Changing an antibody Fv against a DUF488 domain-containing protein

The target is a DUF488 domain-containing protein from Microbacterium.

Target sequence: MIGIGYEGLSGDQLVASLKAEGIEVLVDVRLTPLSRKPGLSKRALSAALTAAGIRYVHDRRLGNPKENRSAYADAASEDGVAARARYRELISGGEGADAVRELAALAEEHAVAVLCFEADQTHCHREQVIAAVKEVVTSVLV

Starting Fv, with each chain numbered sequentially: VH: EVQLQQSGTVLARPGASVKMSCEASGYTSTAIAIHWVKQRPGQGLEWIGAIFPKYGRASYIQKFKGKAKLTAVTSTTSVYMELSSLTNEDSAVYYCTLVQVYPLEVYWGQGTLVTVSA VL: EIVLTQSPVTLSVTPGDSVSLSCRASRDVDDDLHWFQQTSHESPRLLIKYADELASGIPSRFSGSGSGTDFTLSINSVETEDFGMYFCQQDVGLTDTFGGGTKLEIK

A model of the two together, with the target as the first chain:
């Protein structure tokens, strides 16, 4: 399972990258999948992926609340550390934990990529989604 | 216009397998998938799964994993559904649909009647 | 699996009546809910897409509303060709589901 951000990419470039990696399913973890960039809003992105033979899934349960996003830009700051802790707690229980388990099951059957905005994965909550899924997969195999 | 032609009625015995076809024509979009839907007499609609006809990649709802298998001929728009280990519960009309993703349009085939009897 | 619960199961009306059909999802499906009509013994057809958008060729007496978990299909002044089954469908995830359907029948 890999992460991908669309910062600095067109919709066509994003789809081309996913095809080059052999991705079968794109899981969009944006809380609100809107973009003014052509081809990157939910419906248009789903169409471009379908045309390339890639399934599109949007999972709001893995979204990062709006007020929690800006602090991700600086991972080393106190605010950046605190924001990451809040998101980790969010996906450790309830619907978030259910979404992580479902994503882990999906990744066992398919080549999956996780999408959010930031090109740098260390500046986006998708890194924590990937880590959480990895823990689930490792615990099942052990 | 868009047309989906499905194969004819099937009579089968319990434990057998059946393979039915769906051929789509008249569409212009590349953002399409073929979905399969079951309807027992007097009952509602059950979604089975979907396949990308160009790529042959399929997905299924859990109930039909191992029961249904979707395949496609990548050089055509023909798709197939195979149902295995047939029981009386598999007696139904099976629809294929062409789903265009954006703008959303859904076209239905005429259905294939499957009757399973001893 | 996302469960869609439709109500009522059966709705008996006279032509000219106005009606509302309900669909409730077991979790938030945003606006990824569509309505299908099946009349007589024909294949279903798309009626409403994305909760509130009228599908191509569908009469304006049909309308949809809702988002999240609660959705409504409305028919203003039912006509004789409207009697039949109505199904909601969600396509949020990798797999779709249908509601159990509402039968619209003549009183």
């Amino acid at each position: 399972m890999i992460g991908i951000g669309y910062e600095g990419l067109s919709g066509d470039q994003l789809v081309a990258s996913l095809k080059a990696e052999g991705i079968e399913v794109l899981v969009d973890v944006r809380l609100t999948p809107l973009s003014r960039k052509p081809g990157l809003s939910k419906r248009a992105l789903s169409a471009a992926l379908t045309a390339a033979g890639i399934r599109y899934v949007h999972d709001r349960r893995l979204g990062n609340p709006k007020e929690n996003r800006s602090a991700y830009a600086d991972a080393a700051s106190e605010d950046g550390v605190a924001a990451r802790a809040r998101y980790r707690e969010l996906i450790s229980g309830g619907e978030g934990a259910d979404a992580v388990r479902e994503l882990a099951a999906l990744a066992e059957e398919h080549a999956v990529a996780v999408l959010c905005f930031e090109a740098d994965q260390t500046h986006c909550h998708r890194e924590q989604v990937i880590a959480a899924v990895k823990e689930v997969v490792t615990s099942v195999l052990v | 216009e868009v047309q989906l032609q499905q194969s004819g009625t099937v009579l089968a015995r319990p434990g057998a397998s059946v393979k039915m076809s769906c051929e789509a024509s008249g569409y212009t979009s590349t953002a399409i998938a073929i979905h399969w839907v079951k309807q027992r007499p007097g009952q509602g609609l059950e979604w089975i799964g979907a396949i990308f006809p160009k790529y042959g990649r399929a997905s299924y709802i859990q109930k039909f994993k191992g029961k249904a298998k979707l395949t496609a001929v990548t050089s055509t728009t023909s798709v197939y559904m195979e149902l295995s280990s047939l029981t009386n519960e598999d007696s139904a009309v099976y629809y294929c649909t062409l789903v265009q993703v954006y703008p959303l349009e859904v076209y239905w085939g005429q259905g294939t009647l499957v009757t399973v009897s001893a | 699996e996302i469960v869609l619960t439709q109500s009522p199961v059966t709705l008996s009306v006279t032509p000219g009546d106005s009606v509302s059909l309900s669909c409730r999802a077991s979790r938030d499906v945003d606006d990824d809910l569509h309505w299908f009509q099946q009349t007589s013994h024909e294949s279903p057809r798309l009626l409403i897409k994305y909760a509130d958008e009228l599908a191509s060729g569908i009469p304006s007496r049909f309308s949809g509303s809702g988002s999240g978990t609660d959705f409504t299909l409305s028919i203003n002044s039912v006509e004789t060709e409207d009697f039949g089954m109505y199904f909601c469908q969600q396509d949020v995830g990798l797999t779709d589901t249908f509601g159990g359907g509402t039968k619209l029948e003549i009183k």

All structures and effects described here are computed predictions about the binding interface, not measurements.

Q: Heavy-chain T30 grazes target T50 and A51, and heavy-chain V101 packs against target S46, A47 and T50. Is the binder improved by T30W with V101M?

A: It appears not; predicted binding worsens. W30 still only grazes the helix, and M101 loses S46. Heavy-chain Y55 loses its packing on target A51, and heavy-chain Y102 comes away from target R43 and A47. The added bulk may unsettle neighbouring residues, so the starting design remains the current lead.

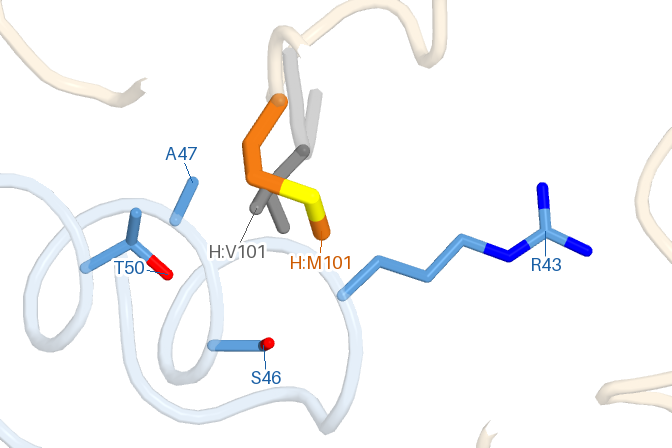
Heavy-chain V101M near target R43, S46, A47 and T50, with the old side chain gray, the new one orange and target residues blue. Only one of the repeated predictions is pictured each time, with dashes for its possible hydrogen bonds; only those that persist from model to model count as bonds in the text.

Q: Heavy-chain I32 makes only glancing contact with target T50. Does I32S favour or disfavour binding?

A: It strongly disfavours predicted binding, and the mutant cannot be placed reliably on the target. So faint a contact does not explain this, but isoleucine may support the shape of its own loop, CDR-H1.

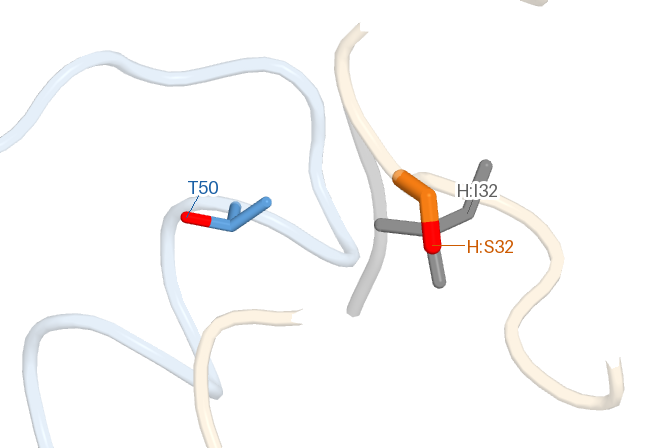
Heavy-chain I32S beside target T50.

Q: Heavy-chain A31 rests on target A47 and T50, and light-chain D28 forms a salt bridge with target R60. What does A31I with D28Y do to affinity?

A: It lowers predicted affinity sharply, leaving no dependable pose. Isoleucine may crowd the helix, and tyrosine cannot supply the salt bridge. Either could be responsible.

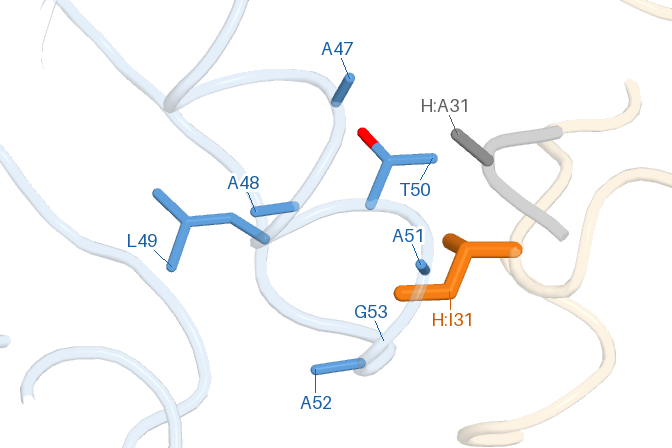
Heavy-chain A31I, laid onto the earlier design's pose, beside target A47 through G53.

Q: Heavy-chain A31 lies against target A47 and T50, while heavy-chain Y102 packs on target R43 and A47. Could you tell me whether A31S with Y102F improves affinity?

A: No, predicted affinity is about steady. S31 keeps its packing and hydrogen-bonds to the A47 backbone, while F102 holds R43 but loses A47. Both changes roughly preserve size, which may be why they are tolerated. Neither is carried forward.

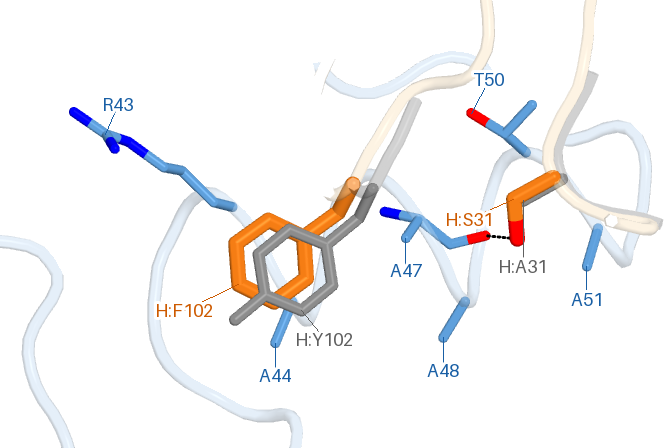
Heavy-chain A31S and Y102F near target R43, A44, A47 and T50.

Q: Heavy-chain R57 packs and forms a salt bridge with target E24, and hydrogen-bonds to the target G53 backbone. Light-chain L94 packs on target V25, R55 and V57 and makes a backbone hydrogen bond to R55. Verdict on R57S with L94Q?

A: Highly detrimental in the model, with no reliable pose. Serine may be too short to reach arginine's partners, and glutamine brings a polar group to a largely hydrophobic patch. Their effects cannot be separated here.

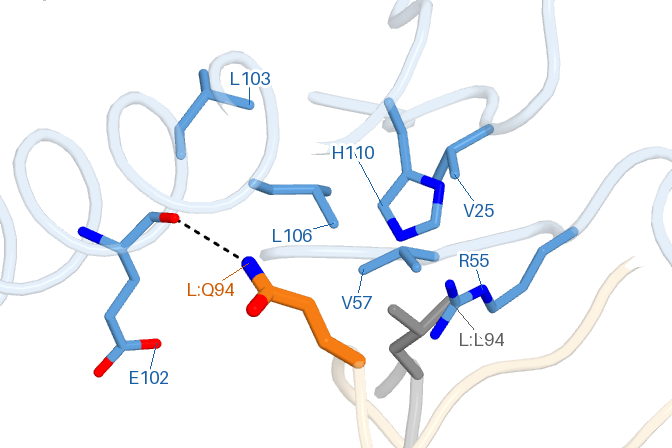
Light-chain L94Q near target V25, R55, V57 and L106.

Q: Heavy-chain A58 has no lasting contact with the target. With A58T, does the binder become less sticky?

A: No, it is predicted to be about equally sticky. T58 also stays clear of the target. Heavy-chain F52 loses target G53 and I54, and heavy-chain K65 loses its salt bridge to target E109, at little apparent cost. The current lead stands.

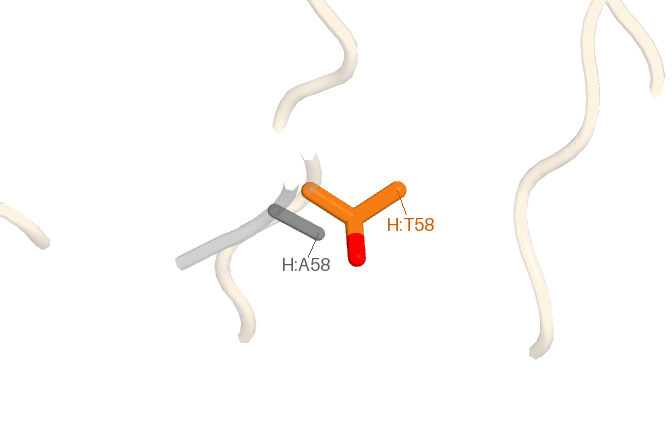
Heavy-chain A58T, with no target residue close enough to be drawn.

Q: Heavy-chain R57 pairs with target E24 and bonds to the target G53 backbone. Is the binder improved by R57E?

A: It appears not; predicted binding worsens greatly, and no convincing complex emerges. Glutamate would put a negative charge beside E24, and its side chain cannot donate a hydrogen bond to a backbone carbonyl. Both probably count against it.

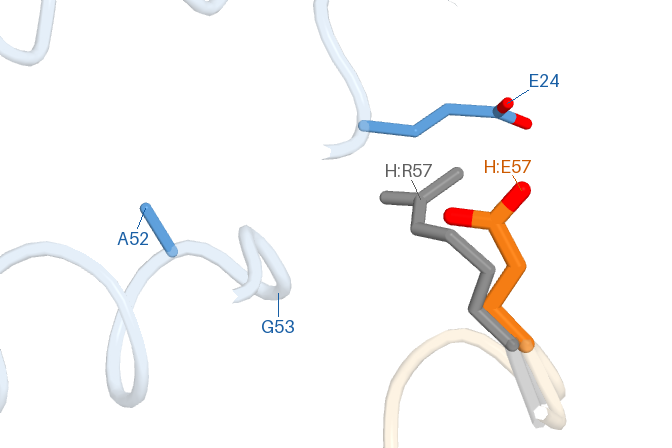
Heavy-chain R57E, laid onto the earlier design's pose, near target E24, A52 and G53.

Q: Heavy-chain T30 brushes target T50 and A51, and light-chain D31 forms salt bridges with target K42 and R43. Does T30V with D31W favour or disfavour binding?

A: It strongly disfavours modelled binding, and the pose becomes uncertain. Valine is close to threonine in shape, so the likelier cause is the large tryptophan ring among charged side chains, though this mutant does not isolate it.

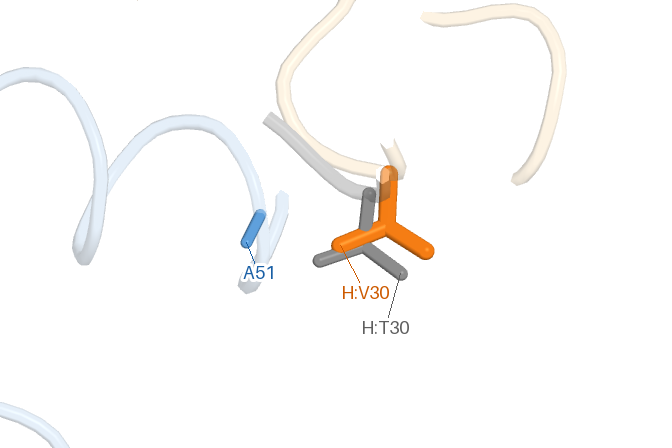
Heavy-chain T30V beside target A51.

Q: Heavy-chain V101 sits against target S46, A47 and T50, and light-chain G93 lies just within reach of target R55 and V57. What does V101D with G93E do to affinity?

A: It lowers computed affinity a great deal, with no trustworthy pose. Aspartate may bury a charge against an uncharged stretch of helix, and glutamate may not fit where glycine had no side chain.

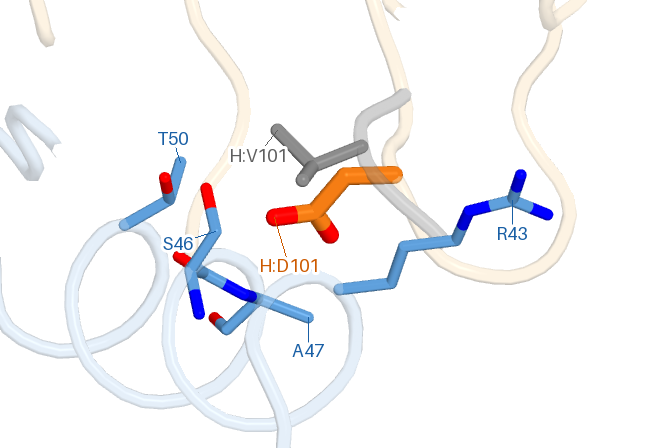
Heavy-chain V101D, laid onto the earlier design's pose, near target R43, S46, A47 and T50.

Q: Heavy-chain Y55 packs on target A51, A52 and G53 and hydrogen-bonds to the A51 backbone. Light-chain Y50 packs on target R43. Does Y55R with Y50E improve affinity?

A: No, predicted affinity drops. R55 of the heavy chain bonds to the target A52 backbone and keeps only the G53 packing, while light-chain E50 adds a salt bridge to R43. Heavy-chain F52 loses target I54, and heavy-chain Y102 loses target A47. The new charge pair apparently does not offset the looser fit, and the starting design is still the current lead.

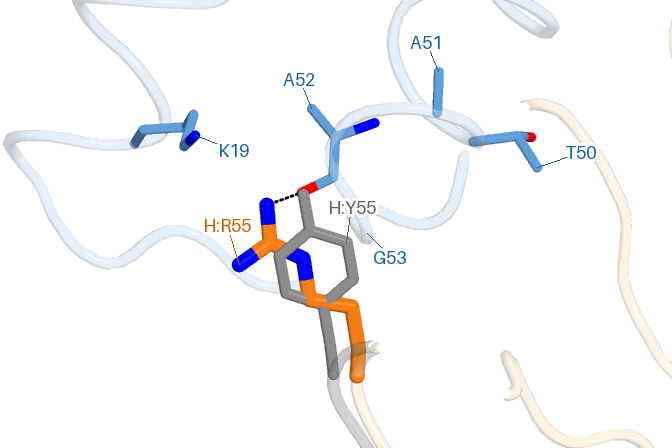
Heavy-chain Y55R near target T50, A51, A52 and G53.

Q: Heavy-chain T30 skims target T50 and A51, while heavy-chain Y55 covers target A51 through G53 and bonds to the A51 backbone. Verdict on T30D with Y55N?

A: Beneficial, by prediction, and this mutant becomes the current lead. D30 still only skims the helix, while N55 packs on G53 and hydrogen-bonds to its backbone. Heavy-chain K54 now bonds to the target A51 backbone, and heavy-chain R57 trades its E24 salt bridge for a bond to the target I23 backbone. A compact amide may help CDR-H2 reach the exposed backbone where the helix ends, though neither change is tested alone.

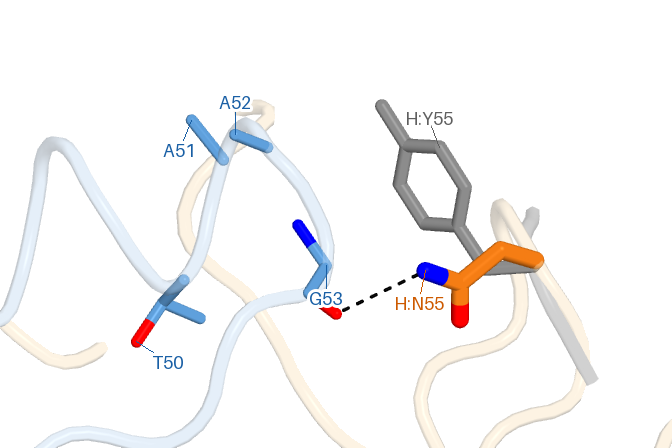
Heavy-chain Y55N near target T50, A51, A52 and G53.

Q: In the current lead, heavy-chain F52 packs on target T50, G53, I54 and R55, and heavy-chain Y102 on target R43 and A44. With F52I and Y102L, does the binder become less sticky?

A: No, it is predicted to become stickier, and both changes join the current lead. I52 keeps G53 and R55, and L102 adds A47 to its packing. Heavy-chain A31 gains target A51, and heavy-chain R57 returns from target I23 to its E24 salt bridge. Smaller aliphatic side chains may seat better on this surface than rings do, but the credit belongs to the pair.

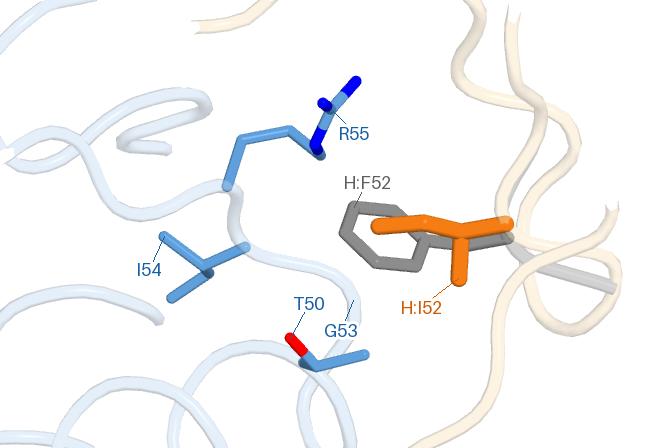
Heavy-chain F52I near target T50, G53, I54 and R55.

Q: Heavy-chain R57 again packs and pairs with target E24 and bonds to the target G53 backbone. Is the binder improved by R57N?

A: It appears so: predicted binding strengthens, and this is the new current lead. N57 hydrogen-bonds to the backbones of E24 and G53 and packs on target R55. Heavy-chain I52 regains target T50. Heavy-chain A31 loses target A51, and light-chain D30 and D31 lose contacts with target R60 and K42, respectively. The E24 salt bridge is evidently dispensable, and a short neutral amide probably suits these backbone groups without the repulsion that glutamate would bring.

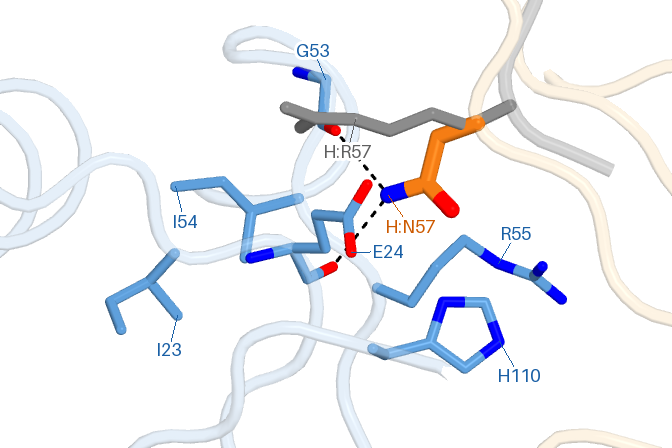
Heavy-chain R57N near target E24, G53, I54 and R55.

Q: Heavy-chain D30 now packs on target A51, and heavy-chain Q100 has no steady partner on the target. Does D30T with Q100E favour or disfavour binding?

A: It does neither to any clear degree in the model, and is not kept. T30 only brushes target T50 and A51, and E100 finds no partner. Restoring threonine at so little cost hints that Y55N mattered more than T30D in the earlier gain.

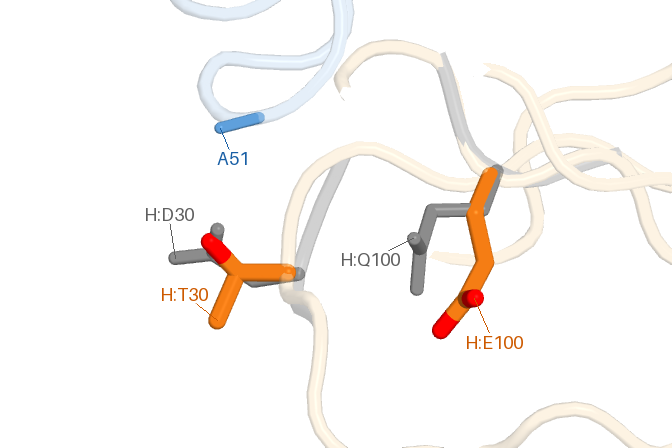
Heavy-chain D30T and Q100E, with target A51.

Q: Light-chain D31 forms a salt bridge with target R43. What does D31N do to affinity?

A: It leaves predicted affinity about unchanged, so D31 stays. N31 makes only faint contact with R43, and light-chain D30 loses its salt bridge to target K42. Nearby light-chain D32 and E53 may supply enough negative charge. This suggests that the earlier D31W mutant suffered from more than charge loss.

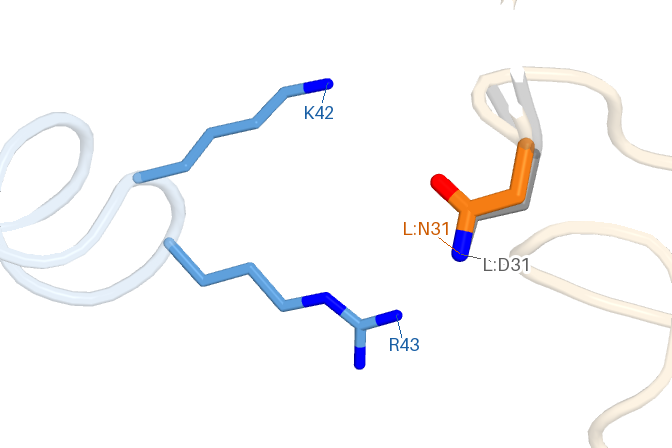
Light-chain D31N near target K42 and R43.

Q: Light-chain Y50 packs on target R43. Light-chain L94 packs on target V25, R55, V57 and L106, with a backbone hydrogen bond to R55. Could you tell me whether Y50F with L94F improves affinity?

A: No, computed affinity holds roughly steady. F50 still packs on R43, so the hydroxyl seems unnecessary. F94 keeps leucine's contacts and reaches target H110, while heavy-chain L102 loses R43. The patch around light-chain 94 appears to accept a larger hydrophobic group, but the pair brings no clear gain and is set aside.

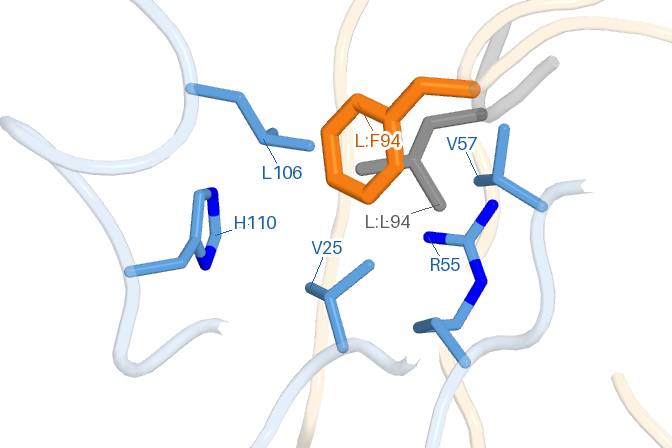
Light-chain L94F near target V25, R55, V57, L106 and H110.

Q: Heavy-chain D30 rests on target A51, and heavy-chain N57 bonds to the target E24 and G53 backbones and packs on target R55. Verdict on D30L with N57F?

A: About neutral in the prediction, so the current lead stands. L30 hardly reaches target T50 and A51. F57 gives up the hydrogen bonds but packs on target E24, V25, R55 and H110. Heavy-chain K54 swaps its bond to target A51 for packing on A52, and heavy-chain I52 loses target T50. Broader packing may make up for the lost polar contacts.

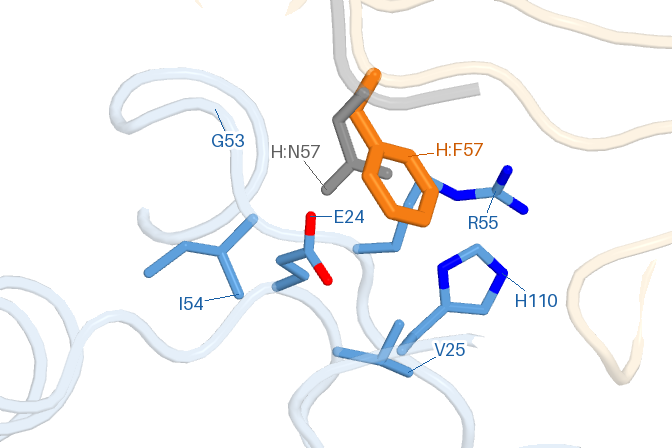
Heavy-chain N57F near target E24, V25, G53, R55 and H110.

The best design overall carries heavy-chain T30D, F52I, Y55N, R57N and Y102L, with the light chain unchanged. Its predicted binding is far better than that of the starting design, and its interface is modelled with confidence.

Final sequence: VH: EVQLQQSGTVLARPGASVKMSCEASGYTSDAIAIHWVKQRPGQGLEWIGAIIPKNGNASYIQKFKGKAKLTAVTSTTSVYMELSSLTNEDSAVYYCTLVQVLPLEVYWGQGTLVTVSA VL: EIVLTQSPVTLSVTPGDSVSLSCRASRDVDDDLHWFQQTSHESPRLLIKYADELASGIPSRFSGSGSGTDFTLSINSVETEDFGMYFCQQDVGLTDTFGGGTKLEIK

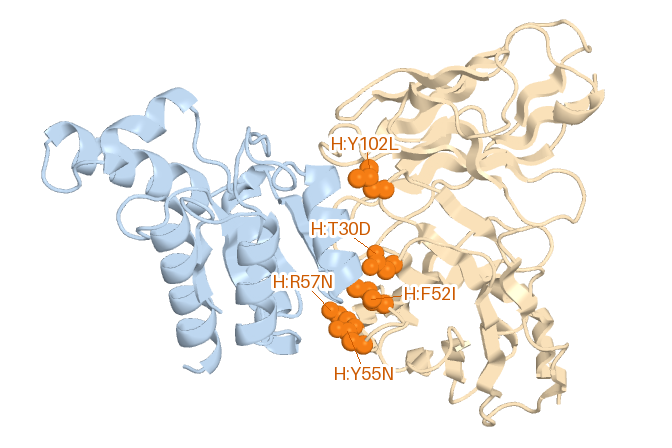
The final complex, with the target pale blue, the binder pale orange and side chains that differ from the start as orange spheres.

Along the target helix from R43 to A51, the predictions favour modest, uncharged side chains: alanine or serine at heavy-chain 31, valine at 101 and leucine at 102. Just beyond it, around target G53 and R55 and the neighbouring E24, they favour isoleucine at heavy-chain 52 and backbone hydrogen bonds from heavy-chain K54, N55 and N57. Phenylalanine at heavy-chain 57 appears a workable alternative, and heavy-chain 30 seems permissive.

On the light chain, the predictions favour leucine or phenylalanine at 94, against target V25, V57 and L106, and a ring at 50, against target R43. The acidic light-chain D28, D30, D31, D32 and E53 complement target K42, R43 and R60, although the charge at 31 can be spared.

The clearest changes to avoid are glutamate at heavy-chain 57 and serine at heavy-chain 32. On weaker evidence from paired changes, the predictions also disfavour extra bulk at heavy-chain 31 or light-chain 31, methionine or aspartate at heavy-chain 101, and charged or polar replacements at light-chain 93 and 94.